# Reading the interface of a minibinder for a TrpR-like protein

The target is the TrpR-like protein YerC/YecD from Candidatus Gottesmanbacteria.

Target sequence: MTQVSRRLINKKTHDRIYKLFISGLIGCNSFTLTSSVIEDLLTPTEQVMLAKRFSIAYMLLEGYDYRTISSILRVSSATINAVATTLHIGGSGLRSIVMSIKKDEKMKEFVDEFSDALQDMIASARGQNWSASKKMLWQARKDRQKAF

Starting binder sequence: HEEEEEEEEMERNLEQLEYLMEKGKREFGNSPKQALVHFLINVDLKEAKADLEKELAESRKRRKAKQ

All structures and outcomes here are computed predictions, and none has been checked by experiment.

## Around the turn between the binder's helices

Q: Is predicted binding better after the binder mutations R26S/S31M, or not?

A: Not. It's far worse, and the mutant has no dependable placement on the target. Binder R26 only grazes target Q145, and S31, in the loop, brushes target N29 and S30. Such light contacts do not explain so large a loss. The starting design remains the running best.

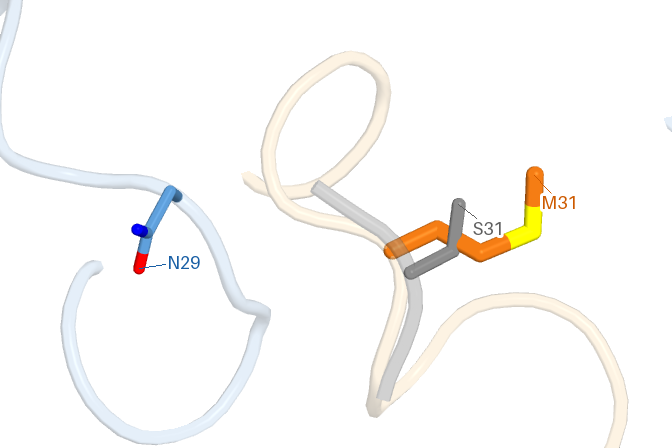
Binder S31M near target N29, overlaid on the earlier pose, with the old side chain gray, the new one orange and the target residue blue. Dashes in these pictures mark polar contacts in a single prediction; only those that persist from model to model count as bonds in the text.

Q: Would R12K/Q16R/V37F be a step backward for this binder?

A: Yes, modelled binding worsens. Binder K12 sheds R12's unfavorable approach to target K135, while position 16 trades target W130 and W138 for A117 and a salt bridge with D120. Binder F37 keeps valine's contacts with target F54, I101 and M107 and adds V111. Elsewhere, however, contacts with target F110, M121 and S124 drop away, perhaps because the larger side chains shift the fit.

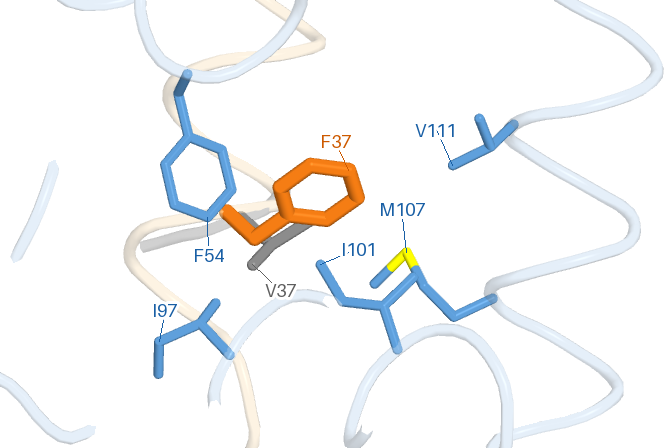
Binder V37F among target F54, I97, I101, M107 and V111.

Q: Is the Q34S/A35S mutant predicted to bind worse than the running best?

A: Yes, far worse, and it cannot be placed reliably. Binder Q34 hydrogen-bonds to target S100 and lies against I101 and M107, while binder A35 rests on target S30. Serine is probably too short to do glutamine's job, although either mutation could contribute.

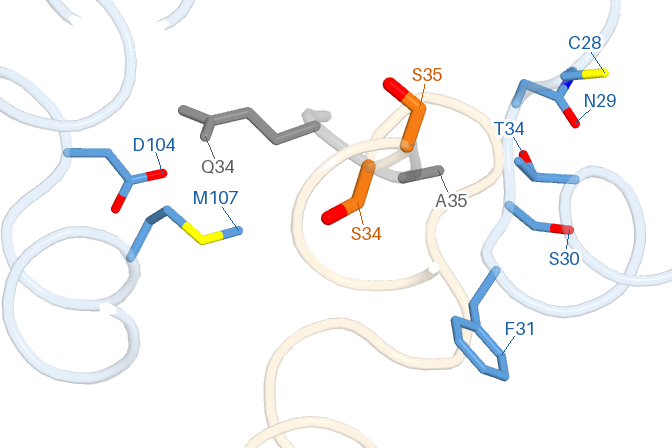
Binder Q34S/A35S overlaid on the earlier pose, near target S30, F31, D104 and M107.

## The hydrophobic center and its edges

Q: Does F28P/L40I improve computed binding, or not?

A: It doesn't. Binding is predicted to be far worse, with no clear docking arrangement. Binder F28 covers target K106, M107 and F110, and binder L40 sits against target L50, A51 and F54. Proline removes the aromatic ring and may distort the end of the first helix, while isoleucine branches closer to the backbone than leucine and may fit differently.

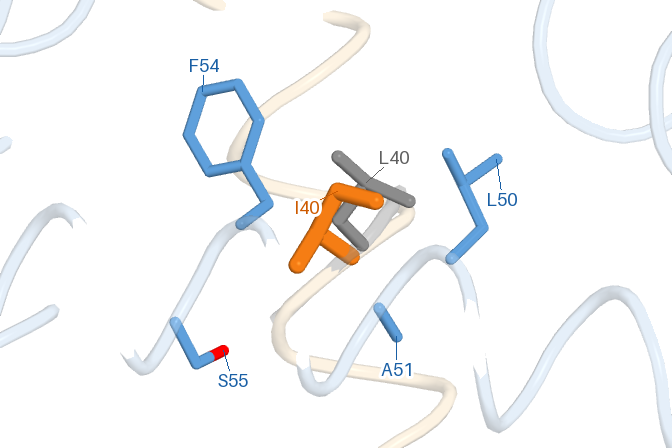
Binder L40I beside target L50, A51, F54 and S55.

Q: Would E27K/K33H/V37I set this binder back?

A: Yes, predicted binding worsens greatly and the pose becomes uncertain. In the running best, binder E27 forms a salt bridge with target K106, and binder K33 forms one with target D104. The mutations reverse the first charge and largely remove the second, which plausibly costs both bridges. V37I also adds bulk beside target F54, I101 and M107.

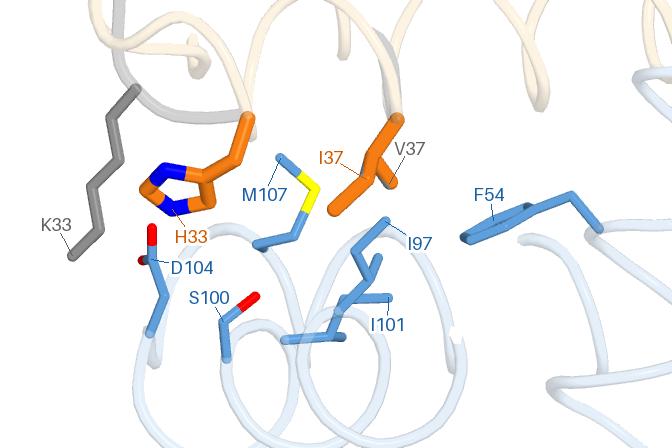
Binder V37I/K33H with target F54, I101, D104 and M107.

Q: Is E15Q/L17R/L40K expected to bind worse than the running best?

A: Yes, much worse, with no convincing complex. E15Q removes the charge that pairs with target K142. The other mutations put positive charges where binder leucines meet nonpolar surface: L17 on target M121, and L40 on target L50, A51 and F54. Burying an unpaired charge is costly, and that probably contributes.

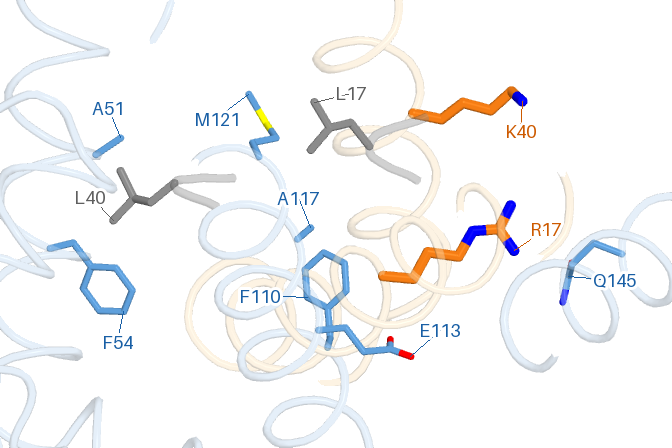
Binder L40K/L17R overlaid on the earlier pose, near target A51, F54, A117 and M121.

Q: Is modelled binding better after P32T/A35Y/D51Y, or not?

A: Not. It's far worse, and where the mutant sits is unclear. Binder P32 and A35 lie against target loop residues N29 and S30, where a tyrosine may lack room. Farther along the second helix, D51Y removes the acid that pairs with target R74.

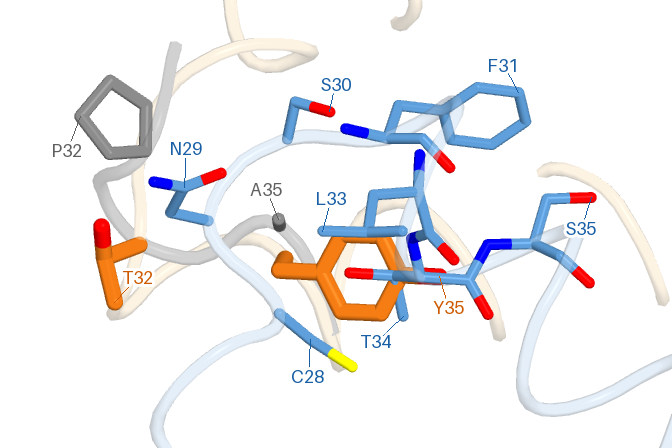
Binder A35Y/P32T overlaid on the earlier pose, beside target N29, S30, F31 and T34.

Q: Would F28M/L45A/A48M be a step backward?

A: Yes, a large one in the prediction, leaving no trustworthy pose. F28M removes the ring beside target M107 and F110, L45A shortens the side chain that reaches target F114, and A48M enlarges one already touching target M121. All remain hydrophobic, which suggests that shape matters here as well as oiliness.

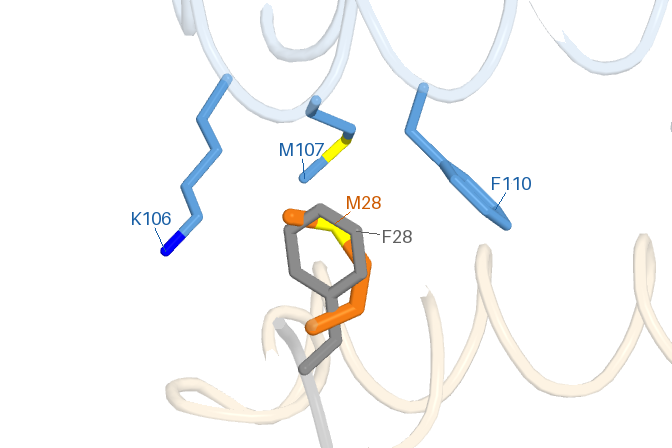
Binder F28M next to target K106, M107 and F110.

Q: Is the F28R/P32V mutant worse at binding than the running best?

A: Yes, it is predicted to be far worse, without a well-defined binding mode. Arginine at binder position 28 brings a positive charge toward target K106 and the nonpolar M107 and F110, a likely mismatch. P32V changes the residue against target N29 at the same time, so the effects cannot be separated.

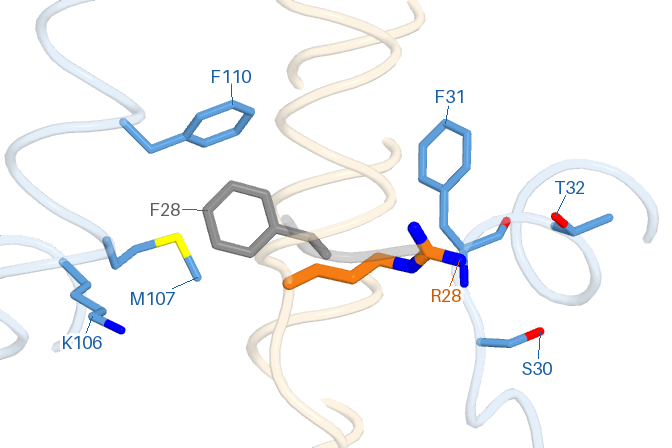
Binder F28R with target F31, K106, M107 and F110.

Q: Is computed binding better after E15A/Q16R/Q34W, or not?

A: Not. It's much worse, and the mutant finds no reliable seat. In the running best, binder E15 touches target W138 and pairs with K142, binder Q16 contacts target W130 and W138, and binder Q34 hydrogen-bonds to target S100. Two separate patches change together, so this says little about any one mutation.

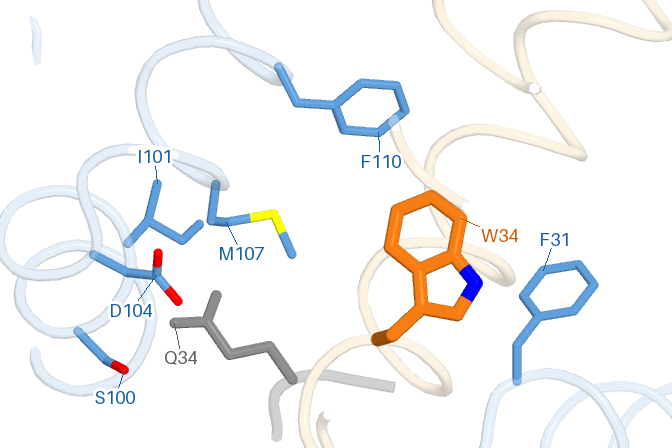
Binder Q34W overlaid on the earlier pose, among target S100, I101, D104 and M107.

Q: Would G24L/F28I/D51E move this binder backward?

A: Yes, modelled binding worsens sharply. Binder L24 presses on target F110, which glycine hardly reaches, but binder I28 keeps only target M107, losing K106 and F110. Binder E51 preserves the salt bridge with target R74 without the accompanying packing. Binder H38 also leaves target F110, and binder Q34 loses its hydrogen bond to the backbone of target S100. The new packing apparently cannot offset these losses.

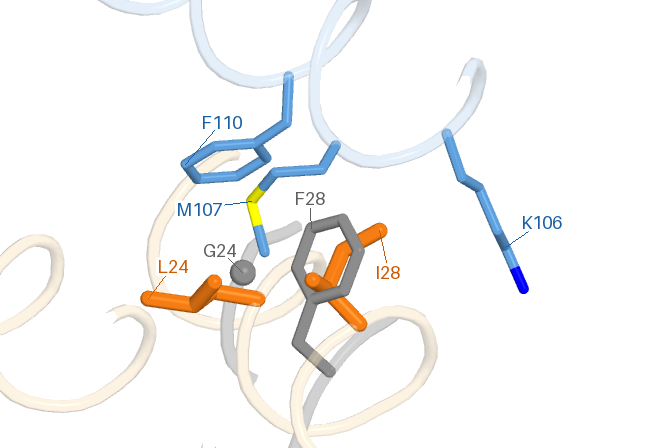
Binder F28I/G24L beside target K106, M107 and F110.

Q: Is H38G/L40M predicted to bind worse than the running best?

A: Yes, far worse. Binder M40 keeps leucine's partners, target L50, A51 and F54. Binder G38, however, only skims target F31, whereas histidine lies against both F31 and F110. Binder Q34 also loses its hydrogen bonds to target S100. The missing ring and glycine's tendency to loosen helices are plausible causes, though L40M may share the blame.

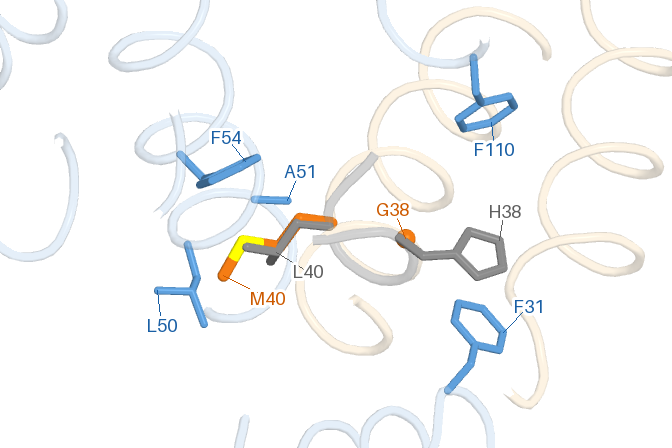
Binder L40M/H38G with target F31, L50, A51, F54 and F110.

Q: Does L17F/L40H/L52Y make predicted binding better, or not?

A: Not better. It's worse, and the binder adopts a different pose. Binder F17 reaches target F114 and L118 as well as M121. Binder Y52 keeps target M121 and adds A125 and a hydrogen bond to S124. Yet binder H40 has no stable partner, so giving up leucine's packing against target L50, A51 and F54 may outweigh those gains.

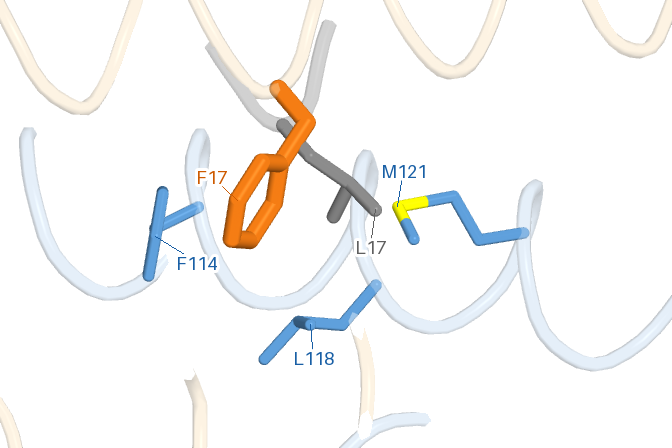
Binder L17F near target F114, L118 and M121, with the old binder overlaid on the new pose.

## Along the binder's second helix and its neighbors

Q: Would P32G/N42Y be a step backward for this binder?

A: No, it is a large step forward in predicted binding, and this mutant becomes the running best. Where binder P32 simply rests against target N29, G32 makes a backbone-to-backbone hydrogen bond with it. Glycine's flexibility may allow a geometry that proline, threonine and valine do not. Binder Y42 contacts target F31, as asparagine does, but offers an aromatic surface that probably suits it better. Elsewhere, binder N13 gains packing against target W130, and binder E47 loses its salt bridge with target K52. Neither mutation can be credited alone, and both are carried forward.

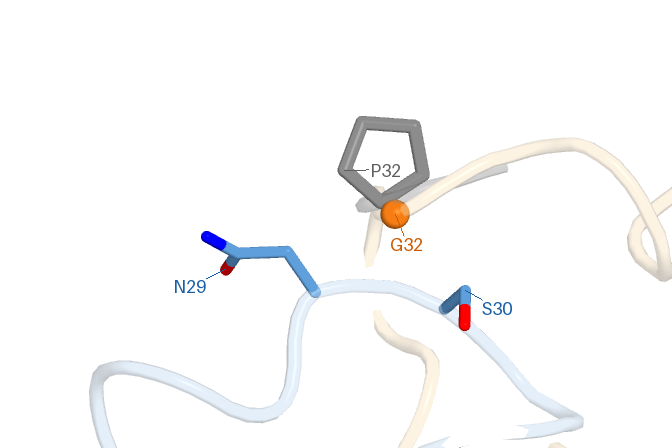
Binder P32G beside target N29 and S30.

Q: Is Q34R/L40E/V43Q expected to bind worse than the new running best?

A: Yes, far worse, with no credible placement. Binder L40 and V43 together cover target V48, L50, A51 and F54, a nonpolar stretch that is probably inhospitable to glutamate and glutamine. Q34R also replaces the side chain that hydrogen-bonds to target S100 and touches M107.

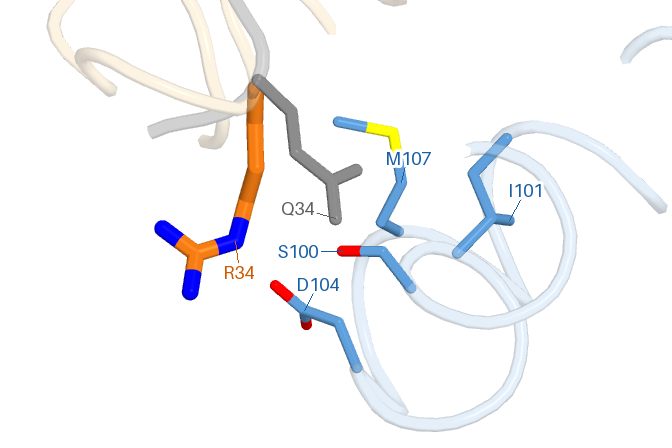
Binder Q34R overlaid on the earlier pose, near target S100, I101, D104 and M107.

Q: Is modelled binding better after E15Y/L45Y, or not?

A: Not. It's far worse. Binder Y15 makes no lasting contact, giving up glutamate's packing against target W138 and its salt bridge with K142. Binder Y45 still meets target F114. The first helix gains contacts with target F114 and A117 but loses hydrogen bonds to W130, which suggests that it settles less favorably.

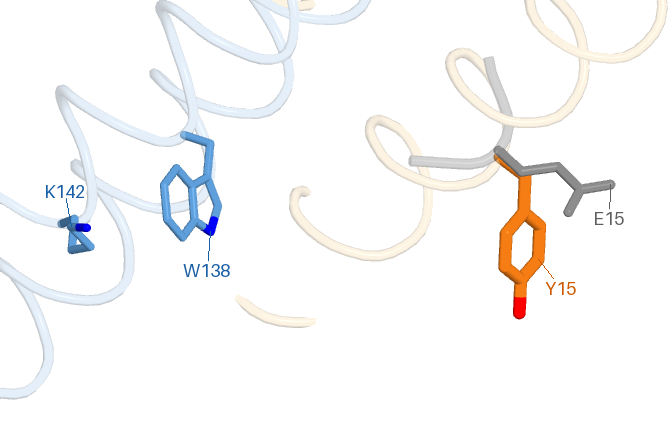
Binder E15Y with target W138 and K142.

Q: Would Q34W/H38F/D44L set the binder back?

A: No, predicted binding improves, and all three mutations join the running best. Binder W34 gives up glutamine's hydrogen bonds to target S100, but spreads across S100, I101, D104 and M107 and hydrogen-bonds to D104. Binder F38 keeps histidine's partners, target F31 and F110, with a less polar ring. Binder L44 loses aspartate's hydrogen bond to target S55, keeps A51 and F114, and adds K52.

A better hydrophobic match probably outweighs the lost hydrogen bonds, though no single mutation is isolated. Q34W also appears in the much poorer E15A/Q16R/Q34W mutant, so one losing combination need not rule a mutation out.

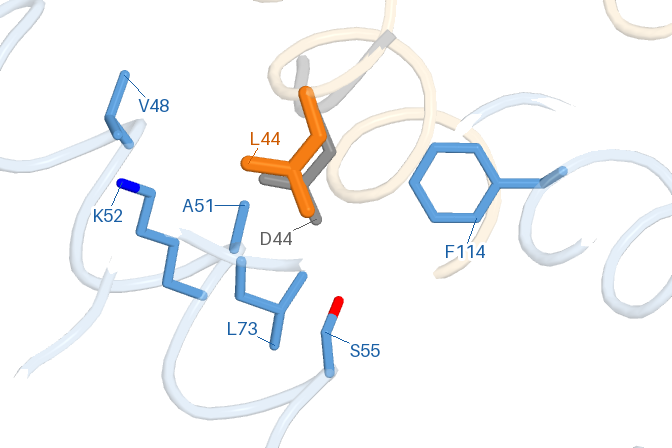
Binder D44L among target A51, K52, S55 and F114.

Q: Is the Q16R/W34L mutant predicted to bind worse than the running best?

A: Yes, worse, so neither mutation is kept. Binder L34 touches the same target residues as tryptophan but cannot make its hydrogen bond to target D104. Binder R16 lies against target A117, which glutamine now only grazes, and forms a salt bridge with D120. Meanwhile, binder N13 loses its hydrogen bond to target S124, and binder A48 and L52 leave target M121. The N13 and A48 losses also occur with R12K/Q16R/V37F, hinting that this salt bridge comes at a price.

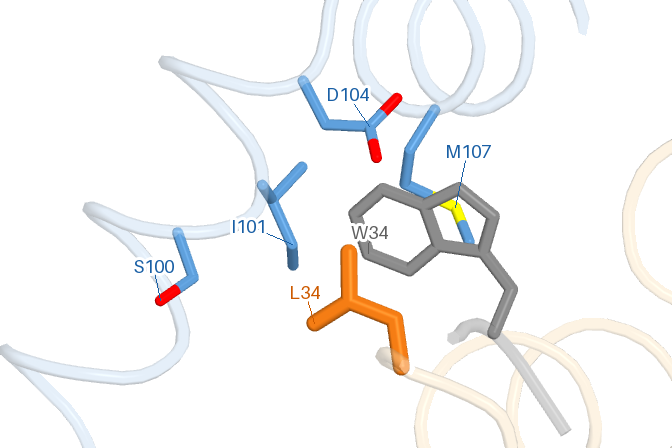
Binder W34L beside target S100, I101, D104 and M107.

## The whole interface

The best design overall carries P32G/Q34W/H38F/N42Y/D44L. It is predicted to bind far better than the starting design, and its interface is modelled with confidence.

Final binder sequence: HEEEEEEEEMERNLEQLEYLMEKGKREFGNSGKWALVFFLIYVLLKEAKADLEKELAESRKRRKAKQ

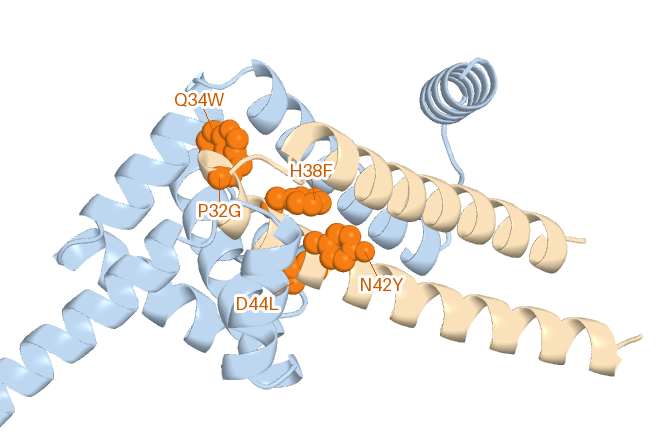
The final complex, with the target pale blue, the binder pale orange and side chains that differ from the start as orange spheres.

The predictions favor a binder whose second helix presents a broad hydrophobic face. Aromatic residues at binder positions 38, 39 and 42 gather around target F31, while binder W34 combines packing with a hydrogen bond to target D104. Aliphatic side chains at binder positions 37, 40, 41, 43, 44 and 45 cover the target surface around A51, F54, F110 and F114. Glycine at binder position 32 appears to suit the target loop at N29.

The favored design also keeps binder F28 against target M107 and F110, and binder L17, A48 and L52 against target M121. Polar contacts complete the interface: binder N13 with target S124, binder K23 with target E109 and E113, and binder D51 with target R74.

The predictions discourage adding charge to the hydrophobic face or stripping side chains from it. Every mutant that replaces binder F28 or L40, or introduces R16, fares worse, although each carries other mutations too. What they favor most is a closer hydrophobic fit that leaves the central contacts in place.